# Fitting a nanobody to peptidoglycan-associated lipoprotein

How does one binder satisfy a surface that mixes oily side chains, charged groups and exposed backbone? That is the problem at this site on peptidoglycan-associated lipoprotein from Alphaproteobacteria: covering nonpolar atoms pays, but burying polar ones without a partner costs. All structures and binding effects here are computed, not measured.

Target: MEDMDTQESLDAASEASLIYFGYDRYDLSSDARTGLQAQASWLQAHSSVKVTVEGHCDERGTREYNLALGDRRANSVKNYLVALGIDPSRIHTVSYGKERPAVTGTGATSWSMNRRGYTRVN

Starting nanobody: QVQLQESGGGLVQAGGSLRLSCAASGNLSRAQFKGWYRQAPGKEREFVAGITRTGTTDYADSVKGRFTISRDNAKNTVYLQMNSLKPEDTAVYYCAVVWGLYGTSYEFETYWGQGTQVTVSS

This is the structural model for those sequences.
């Protein structure tokens, strides 16, 4: 049996490593928590892997405000994974605020997809 | 390739309700974003409502409190419940799905349905 410590393996187990947030919020929806349970199970099965949780925002608001909001989003994800039993030393956080959009443009579609937490395998 | 089929449109009196459905040929649980848009004659297509893969929803201000987006992943279907309809809601309504691989390349692709006419008489 071969374990794969790759982003592709994590994405397959969790159907992408993305969690979405509501406008100006950093709380986790029930579906987000279900997705994170799948991520935690994967991390437990791949015990040597470390990840970085990226926090991201849509374009609205200042860079400084969104940097802080992204940090709260990343930490919401980390805190939940830790509560599920993942060692905190395996989970790093970073906020990109609004500086790294997944979808460029203005409007609700882009904003919805940019308000996200992303779990990246190091 | 995802194919989308809208249904549920029609003629309704102001104050009435309609429920639109959008059935997909692919597994919608993997779509990152599912949404409804509308286009009235002589106007640009506008966002109405959307739901992300992890369940966060967004609405245009003009429909908040009256319209509800939902999904049934087992049926590969997204719905738009439209209550308290007004003549200004008259439009062709389109289902759209943003599908994509996530990771090193944010390669997202948007698929559109054919549209269904909603007409609200005064």
């Amino acid at each position: 049996m071969e374990d794969m410590d790759t982003q592709e393996s994590l994405d397959a187990a969790s159907e992408a490593s993305l969690i979405y947030f509501g406008y100006d919020r950093y709380d986790l929806s029930s579906d987000a928590r279900t997705g994170l349970q799948a991520q935690a199970s994967w991390l437990q099965a791949h015990s040597s892997v470390k990840v970085t949780v990226e926090g991201h925002c849509d374009e609205r608001g200042t860079r400084e405000y969104n940097l802080a909001l992204g940090d709260r989003r990343a930490n919401s994800v980390k805190n939940y994974l830790v509560a599920l039993g993942i060692d905190p030393s395996r989970i790093h956080t970073v906020s990109y605020g609004k500086e790294r959009p997944a979808v460029t443009g203005t409007g609700a579609t882009s904003w919805s997809m940019n308000r996200r937490g992303y779990t990246r395998v190091n | 390739q995802v194919q989308l089929q809208e249904s549920g449109g029609g003629l309704v009196q102001a104050g009435g309700s309609l429920r639109l459905s959008c059935a997909a040929s692919g597994n919608l649980s993997r779509a990152q974003f599912k949404g409804w848009y509308r286009q009235a004659p002589g106007k640009e297509r506008e966002f109405v409502a959307g739901i992300t893969r992890t369940g966060t929803t967004d609405y245009a201000d003009s429909v908040k409190g009256r319209f509800t987006i939902s999904r049934d992943n087992a049926k590969n279907t997204v719905y738009l419940q439209m209550n308290s309809l007004k003549p200004e809601d008259t439009a062709v309504y389109y289902c759209a799905v943003v599908w994509g691989l996530y990771g090193t390349s944010y390669e997202f692709e948007t698929y559109w349905g054919q549209g269904t006419q909603v007409t609200v008489s005064s």

Numbering runs sequentially along each chain and follows no antibody scheme. Mutations are always in the binder, and each variant is made from and compared with the working design, the best so far.

## T54I

Q: Binder Thr54, in CDR2, packs against target Ile19, Tyr20, Asp31 and Ala32. It hydrogen-bonds to Tyr20's backbone and, through its own backbone, to Ser29. How does T54I change binding?

A: It sharply erodes predicted binding, and no reliable pose emerges. Isoleucine probably fails because it adds bulk and lacks the hydroxyl.

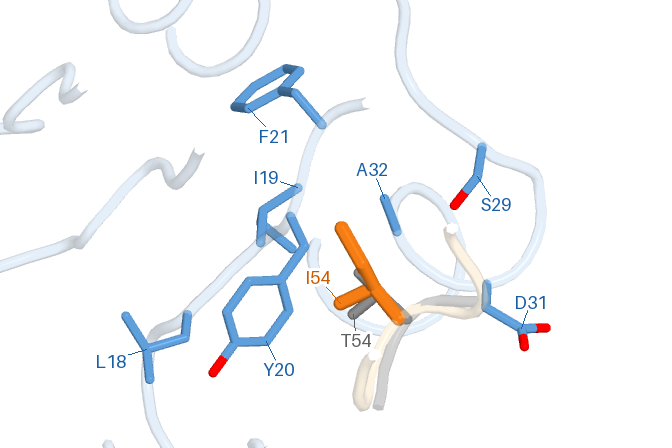
T54I (old side chain gray, new orange, target blue) overlaid on the earlier pose, near target Ile19, Tyr20 and Asp31. Dashes in these pictures mark polar contacts in a single prediction; the text follows the consensus of the predictions, so the two can differ.

## T54V

Q: Valine matches Thr54's shape, with a methyl replacing the hydroxyl that bonds to target Tyr20. Would T54V destabilise the complex?

A: Yes, the complex is likely much less stable, with no trustworthy placement. Since size barely changes, the hydroxyl appears to be what matters.

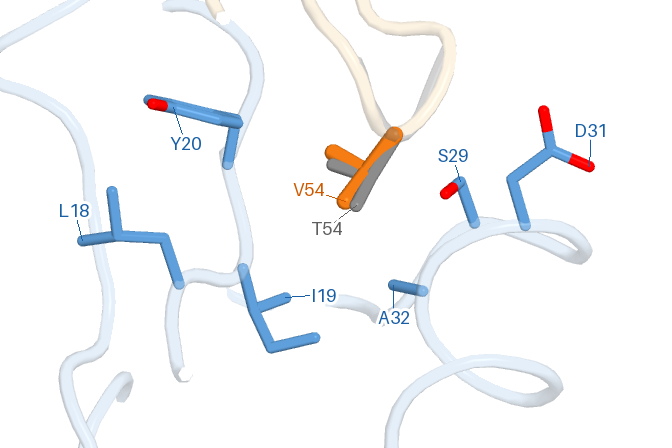
T54V overlaid on the earlier pose, near target Tyr20, Ser29 and Asp31.

## T52V

Q: Binder Thr52, also in CDR2, rests on target Tyr20 and Ser112. Would T52V outcompete the working design?

A: No, it is predicted to lose badly, with no dependable pose. The contacts do not explain why; perhaps the hydroxyl supports the loop's shape.

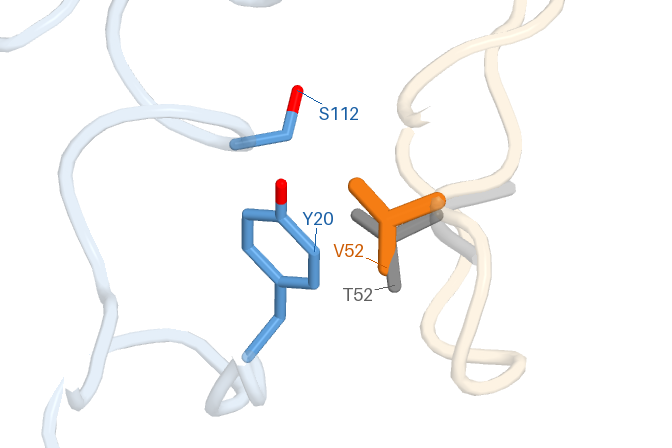
T52V beside target Tyr20 and Ser112.

## T56V

Q: Binder Thr56, in CDR2, touches target Phe21. Does T56V tend to improve or spoil binding?

A: It improves predicted binding and becomes the working design. Val56 reaches both Tyr20 and Phe21, whose rings probably suit a nonpolar neighbour. The gain comes even though binder Thr52 leaves target Ser112 and binder Asp58 loses its bonds to Ser112 and Arg115.

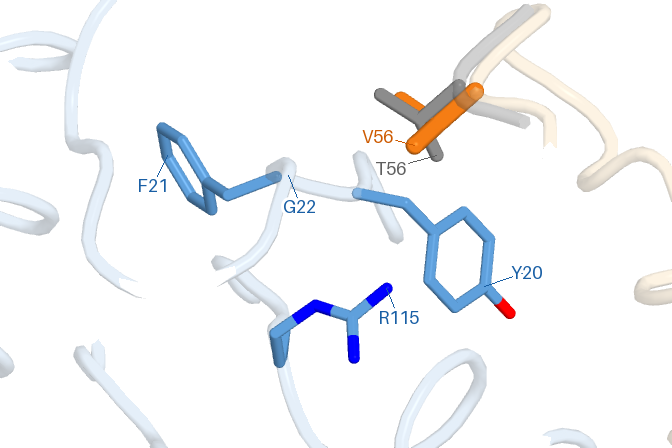
T56V beside target Tyr20 and Phe21.

## D58E+W99I+G103S+F108Y

Q: Binder Asp58, in CDR2, now grazes target Ala108 and Ser112. In CDR3, Trp99 has no lasting contact, Gly103 brushes target Asp11, and Phe108 packs against target Ala102, Val103 and Met113. What does D58E+W99I+G103S+F108Y do?

A: It boosts predicted binding, and all four mutations are kept. Glu58 touches Ala108 and forms a salt bridge with Arg115, while Ser103 hydrogen-bonds to Asp11. Tyr108 keeps the ring's contacts, Ile99 finds no steady partner, and binder Thr54 stops packing against Tyr20. The new polar bonds may help, but no single mutation can be credited.

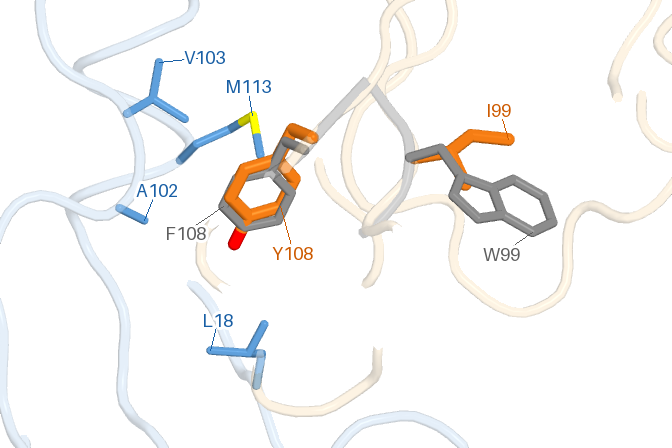
F108Y and W99I with target Leu18, Ala102, Val103 and Met113.

## Q32I

Q: Binder Gln32, in CDR1, hydrogen-bonds to target Tyr20. Would you expect Q32I to destabilise the complex?

A: Yes, the modelled complex is far less stable. Ile32 touches Met113 instead, and binder Tyr108 loses that methionine. The new packing apparently cannot repay these losses.

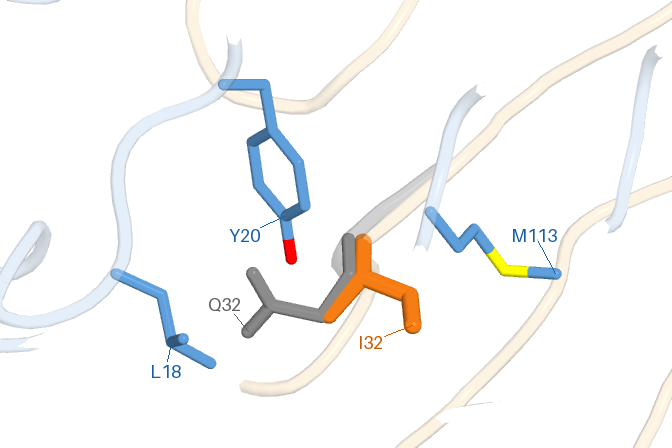
Q32I among target Leu18, Tyr20 and Met113.

## R53W+T54N+V56Q+E58S

Q: In CDR2, Arg53 bonds to the backbone of target Glu15, Thr54 to that of Tyr20, Val56 covers Tyr20 and Phe21, and Glu58 pairs with Arg115. Would R53W+T54N+V56Q+E58S outcompete the working design?

A: No, it is predicted to fall far behind, without a credible pose. Four contacting residues change together, so the cause cannot be isolated.

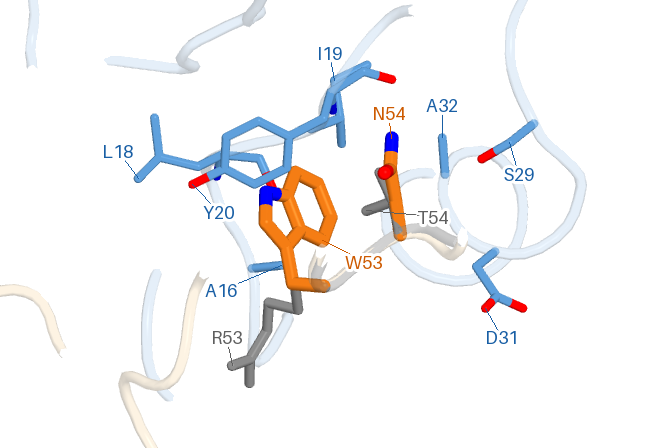
R53W and T54N overlaid on the earlier pose, near target Leu18, Tyr20 and Asp31.

## Y106F

Q: Binder Tyr106, in CDR3, lies against target Ala102. Does Y106F improve or spoil binding?

A: It seems to do neither in the predictions, so tyrosine stays. Phe106 touches Leu18, Ala102 and Tyr118 for no net gain, suggesting that the ring suffices here.

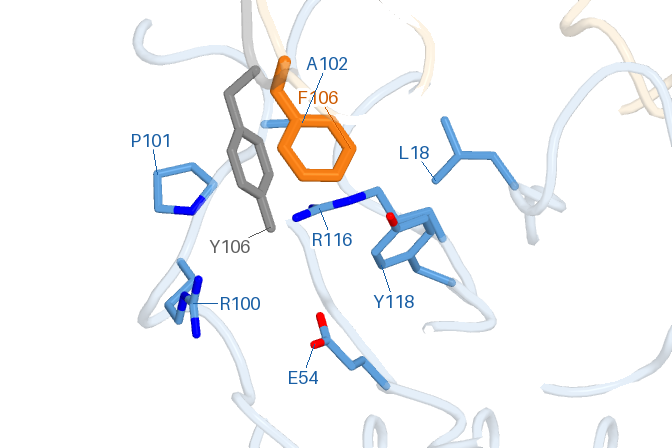
Y106F near target Leu18, Ala102 and Tyr118.

## E58Q

Q: Binder Glu58 touches target Ala108 and pairs with Arg115. How does E58Q change binding?

A: It severely erodes predicted binding, leaving the pose uncertain. Glutamine is similar in size but neutral, so the charge probably matters, although the T56V design managed without a steady salt bridge here.

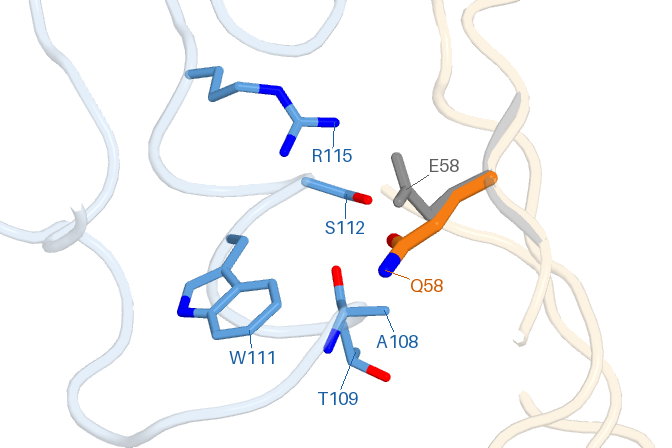
E58Q overlaid on the earlier pose, near target Ala108 and Arg115.

## T52V+S103G+T104S+Y108F

Q: Binder Thr52 touches target Tyr20, Ser103 bonds to Asp11, Thr104 meets Gln7, and Tyr108 covers Ala102, Val103 and Met113. Would T52V+S103G+T104S+Y108F destabilise the complex?

A: Yes, likely by a great deal, and no convincing pose appears. T52V was damaging alone and could account for this, leaving the other mutations unjudged.

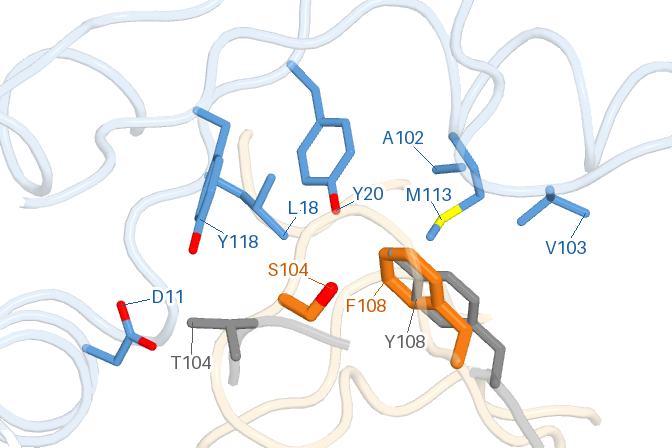
Y108F and T104S with target Asp11, Ala102, Val103 and Met113.

## R53K

Q: Binder Arg53 hydrogen-bonds to the backbone of target Glu15. Would R53K outcompete the working design?

A: Plausibly not; they look evenly matched in the predictions, and arginine stays. Lys53 keeps the bond and packs against Glu15, so either long, positive side chain seems to serve.

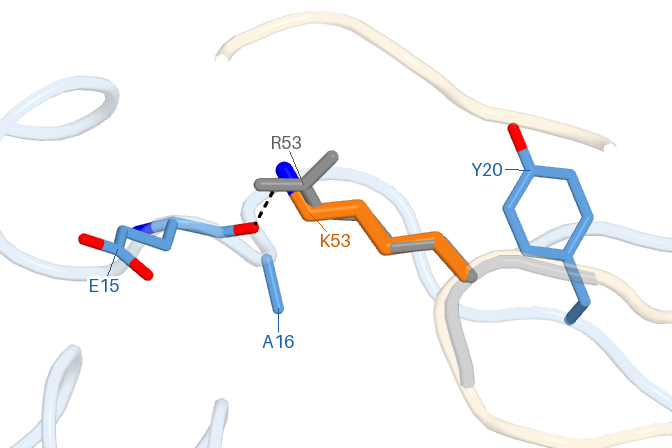
R53K beside target Glu15 and Ala16.

## Y108L

Q: Binder Tyr108 spans target Ala102, Val103 and Met113. Does Y108L tend to improve or spoil binding?

A: It weakens predicted binding. Leu108 keeps Val103 and Met113 but loses Ala102, probably because it covers less than a ring. New contacts from binder Arg53 to target Leu18's backbone and binder Tyr102 to target Asp11 do not compensate.

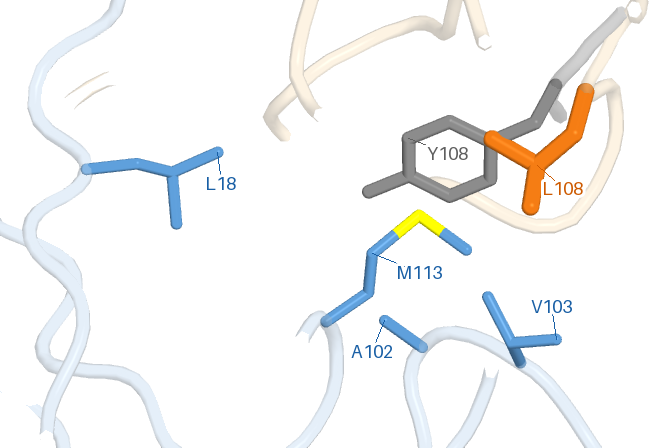
Y108L near target Ala102, Val103 and Met113.

## T54K

Q: Binder Thr54 sits among target Ile19, Asp31 and Ala32, bonded to Tyr20's backbone. What does T54K do?

A: It greatly erodes predicted binding, with no reliable placement. Lysine could in principle pair with Asp31, but it is probably too long to reproduce threonine's close hydrogen bond.

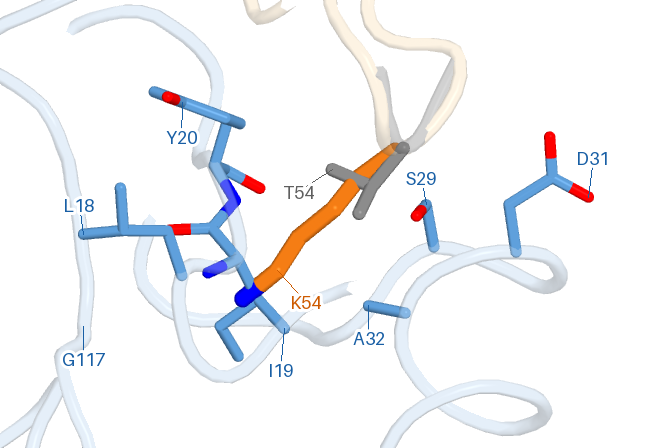
T54K overlaid on the earlier pose, near target Ile19, Tyr20 and Asp31.

## R53G

Q: Binder Arg53 reaches the backbone of target Glu15. Would R53G destabilise the complex?

A: Yes, the complex is likely destabilised. Gly53 only grazes Tyr20. With no side chain, it cannot supply the bond that arginine and lysine both make, which may explain the drop.

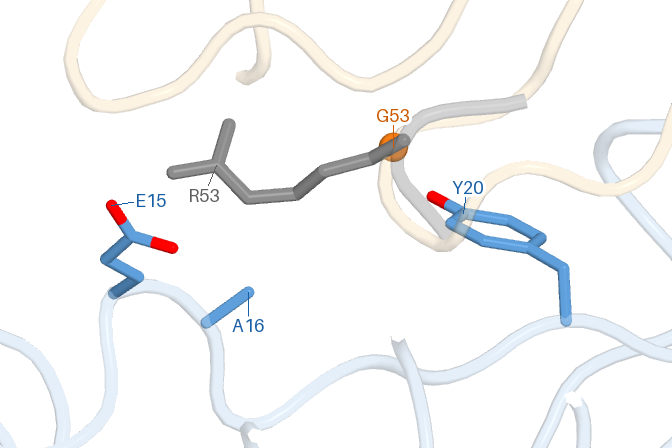
R53G near target Glu15 and Tyr20.

## T52L

Q: Binder Thr52 rests against target Tyr20. Would T52L outcompete the working design?

A: No, it is expected to lose heavily, and its pose is unresolved. Valine also fared badly, so bulk alone is an unlikely cause; both replacements lack the hydroxyl.

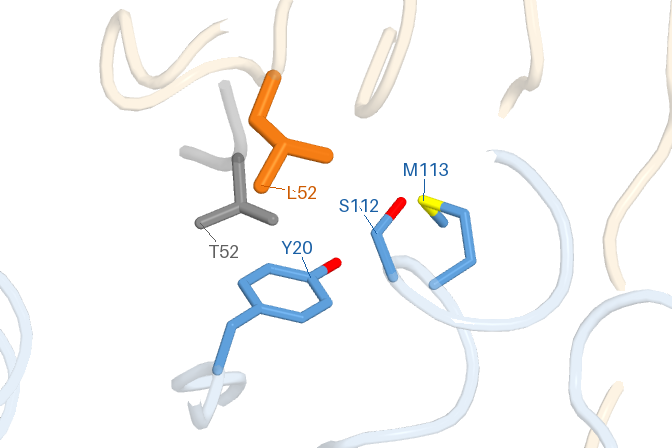
T52L near target Tyr20, Ser112 and Met113.

## V98I

Q: Binder Val98, in CDR3, packs against target Met113. Does V98I improve or spoil binding?

A: It improves predicted binding and joins the working design. Ile98 has the same partner, and its extra carbon may fit more snugly against the flexible, nonpolar methionine.

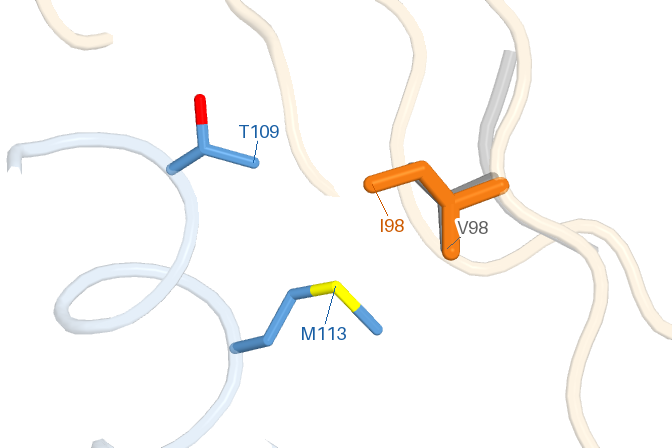
V98I beside target Thr109 and Met113.

## G100K

Q: Binder Gly100, in CDR3, makes no lasting target contact. How does G100K change binding?

A: It boosts predicted binding and is carried forward. Lys100 packs against target Leu18, presumably through its hydrocarbon stem. Binder Arg53 also gains a salt bridge with target Glu15, while Ser103 and Thr104 pack against target Glu8 and Gln7, so part of the benefit may be indirect.

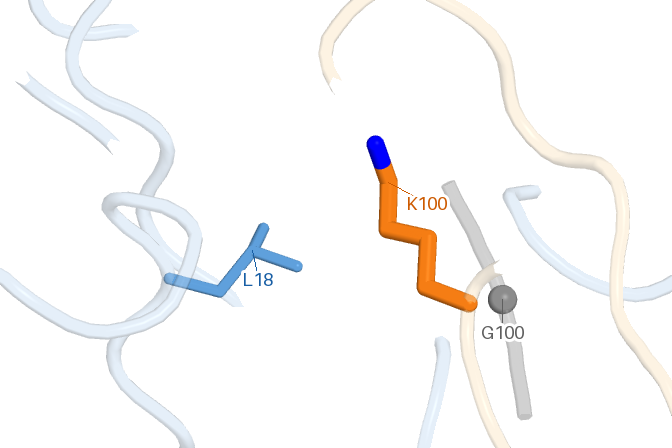
G100K beside target Leu18.

## V56S+S103M+T104N+Y108R

Q: Binder Val56 covers target Tyr20 and Phe21, Ser103 meets Glu8 and Asp11, Thr104 touches Gln7, and Tyr108 spans Ala102, Val103 and Met113. Would V56S+S103M+T104N+Y108R destabilise the complex?

A: Yes, a large loss is predicted, with no dependable pose. Polar groups on nonpolar patches and the missing serine hydroxyl at 103 are plausible causes that cannot be separated.

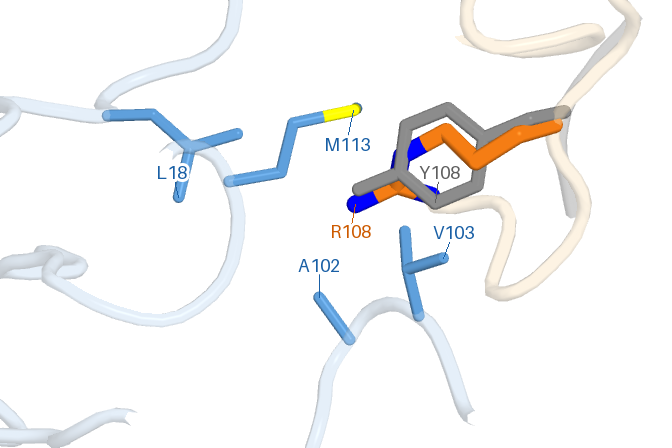
Y108R overlaid on the earlier pose, near target Ala102, Val103 and Met113.

## The resulting design

The best design carries T56V+D58E+V98I+W99I+G100K+G103S+F108Y. It is predicted to bind far better than the starting nanobody, with a confidently modelled interface.

Final nanobody: QVQLQESGGGLVQAGGSLRLSCAASGNLSRAQFKGWYRQAPGKEREFVAGITRTGVTEYADSVKGRFTISRDNAKNTVYLQMNSLKPEDTAVYYCAVIIKLYSTSYEYETYWGQGTQVTVSS

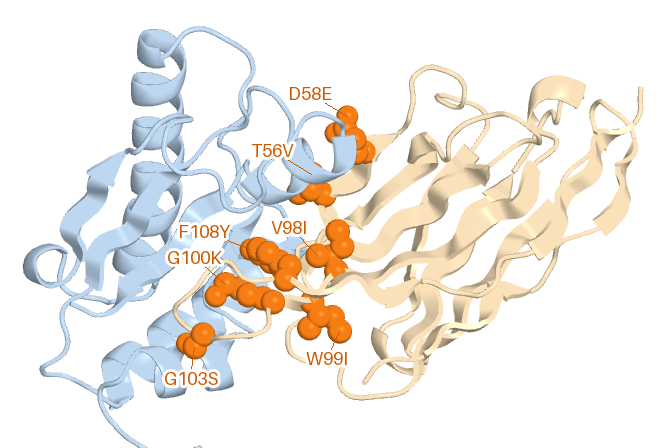
The final complex, with the target pale blue, the binder pale orange and the changed side chains as orange spheres.

## What this target wants

The predictions favor precise polar contacts around the target's Leu18–Tyr20 strand: threonine at binder positions 52 and 54, glutamine at 32, and arginine or lysine at 53 for Glu15. They also favor glutamate at 58, facing target Arg115.

Nonpolar patches call for valine at binder 56 against target Tyr20 and Phe21, isoleucine at 98 against Met113, lysine's stem at 100 against Leu18, and an aromatic ring at 108 across Ala102, Val103 and Met113. Binder 106 accepts either tyrosine or phenylalanine.

Binder Phe33, Tyr37, Phe47 and Arg71 also contact the target, but none is varied here. The predictions argue against replacing Thr52, Thr54 or Gln32 with hydrophobic residues, putting lysine at 54, neutralising Glu58, or shrinking positions 53 and 108.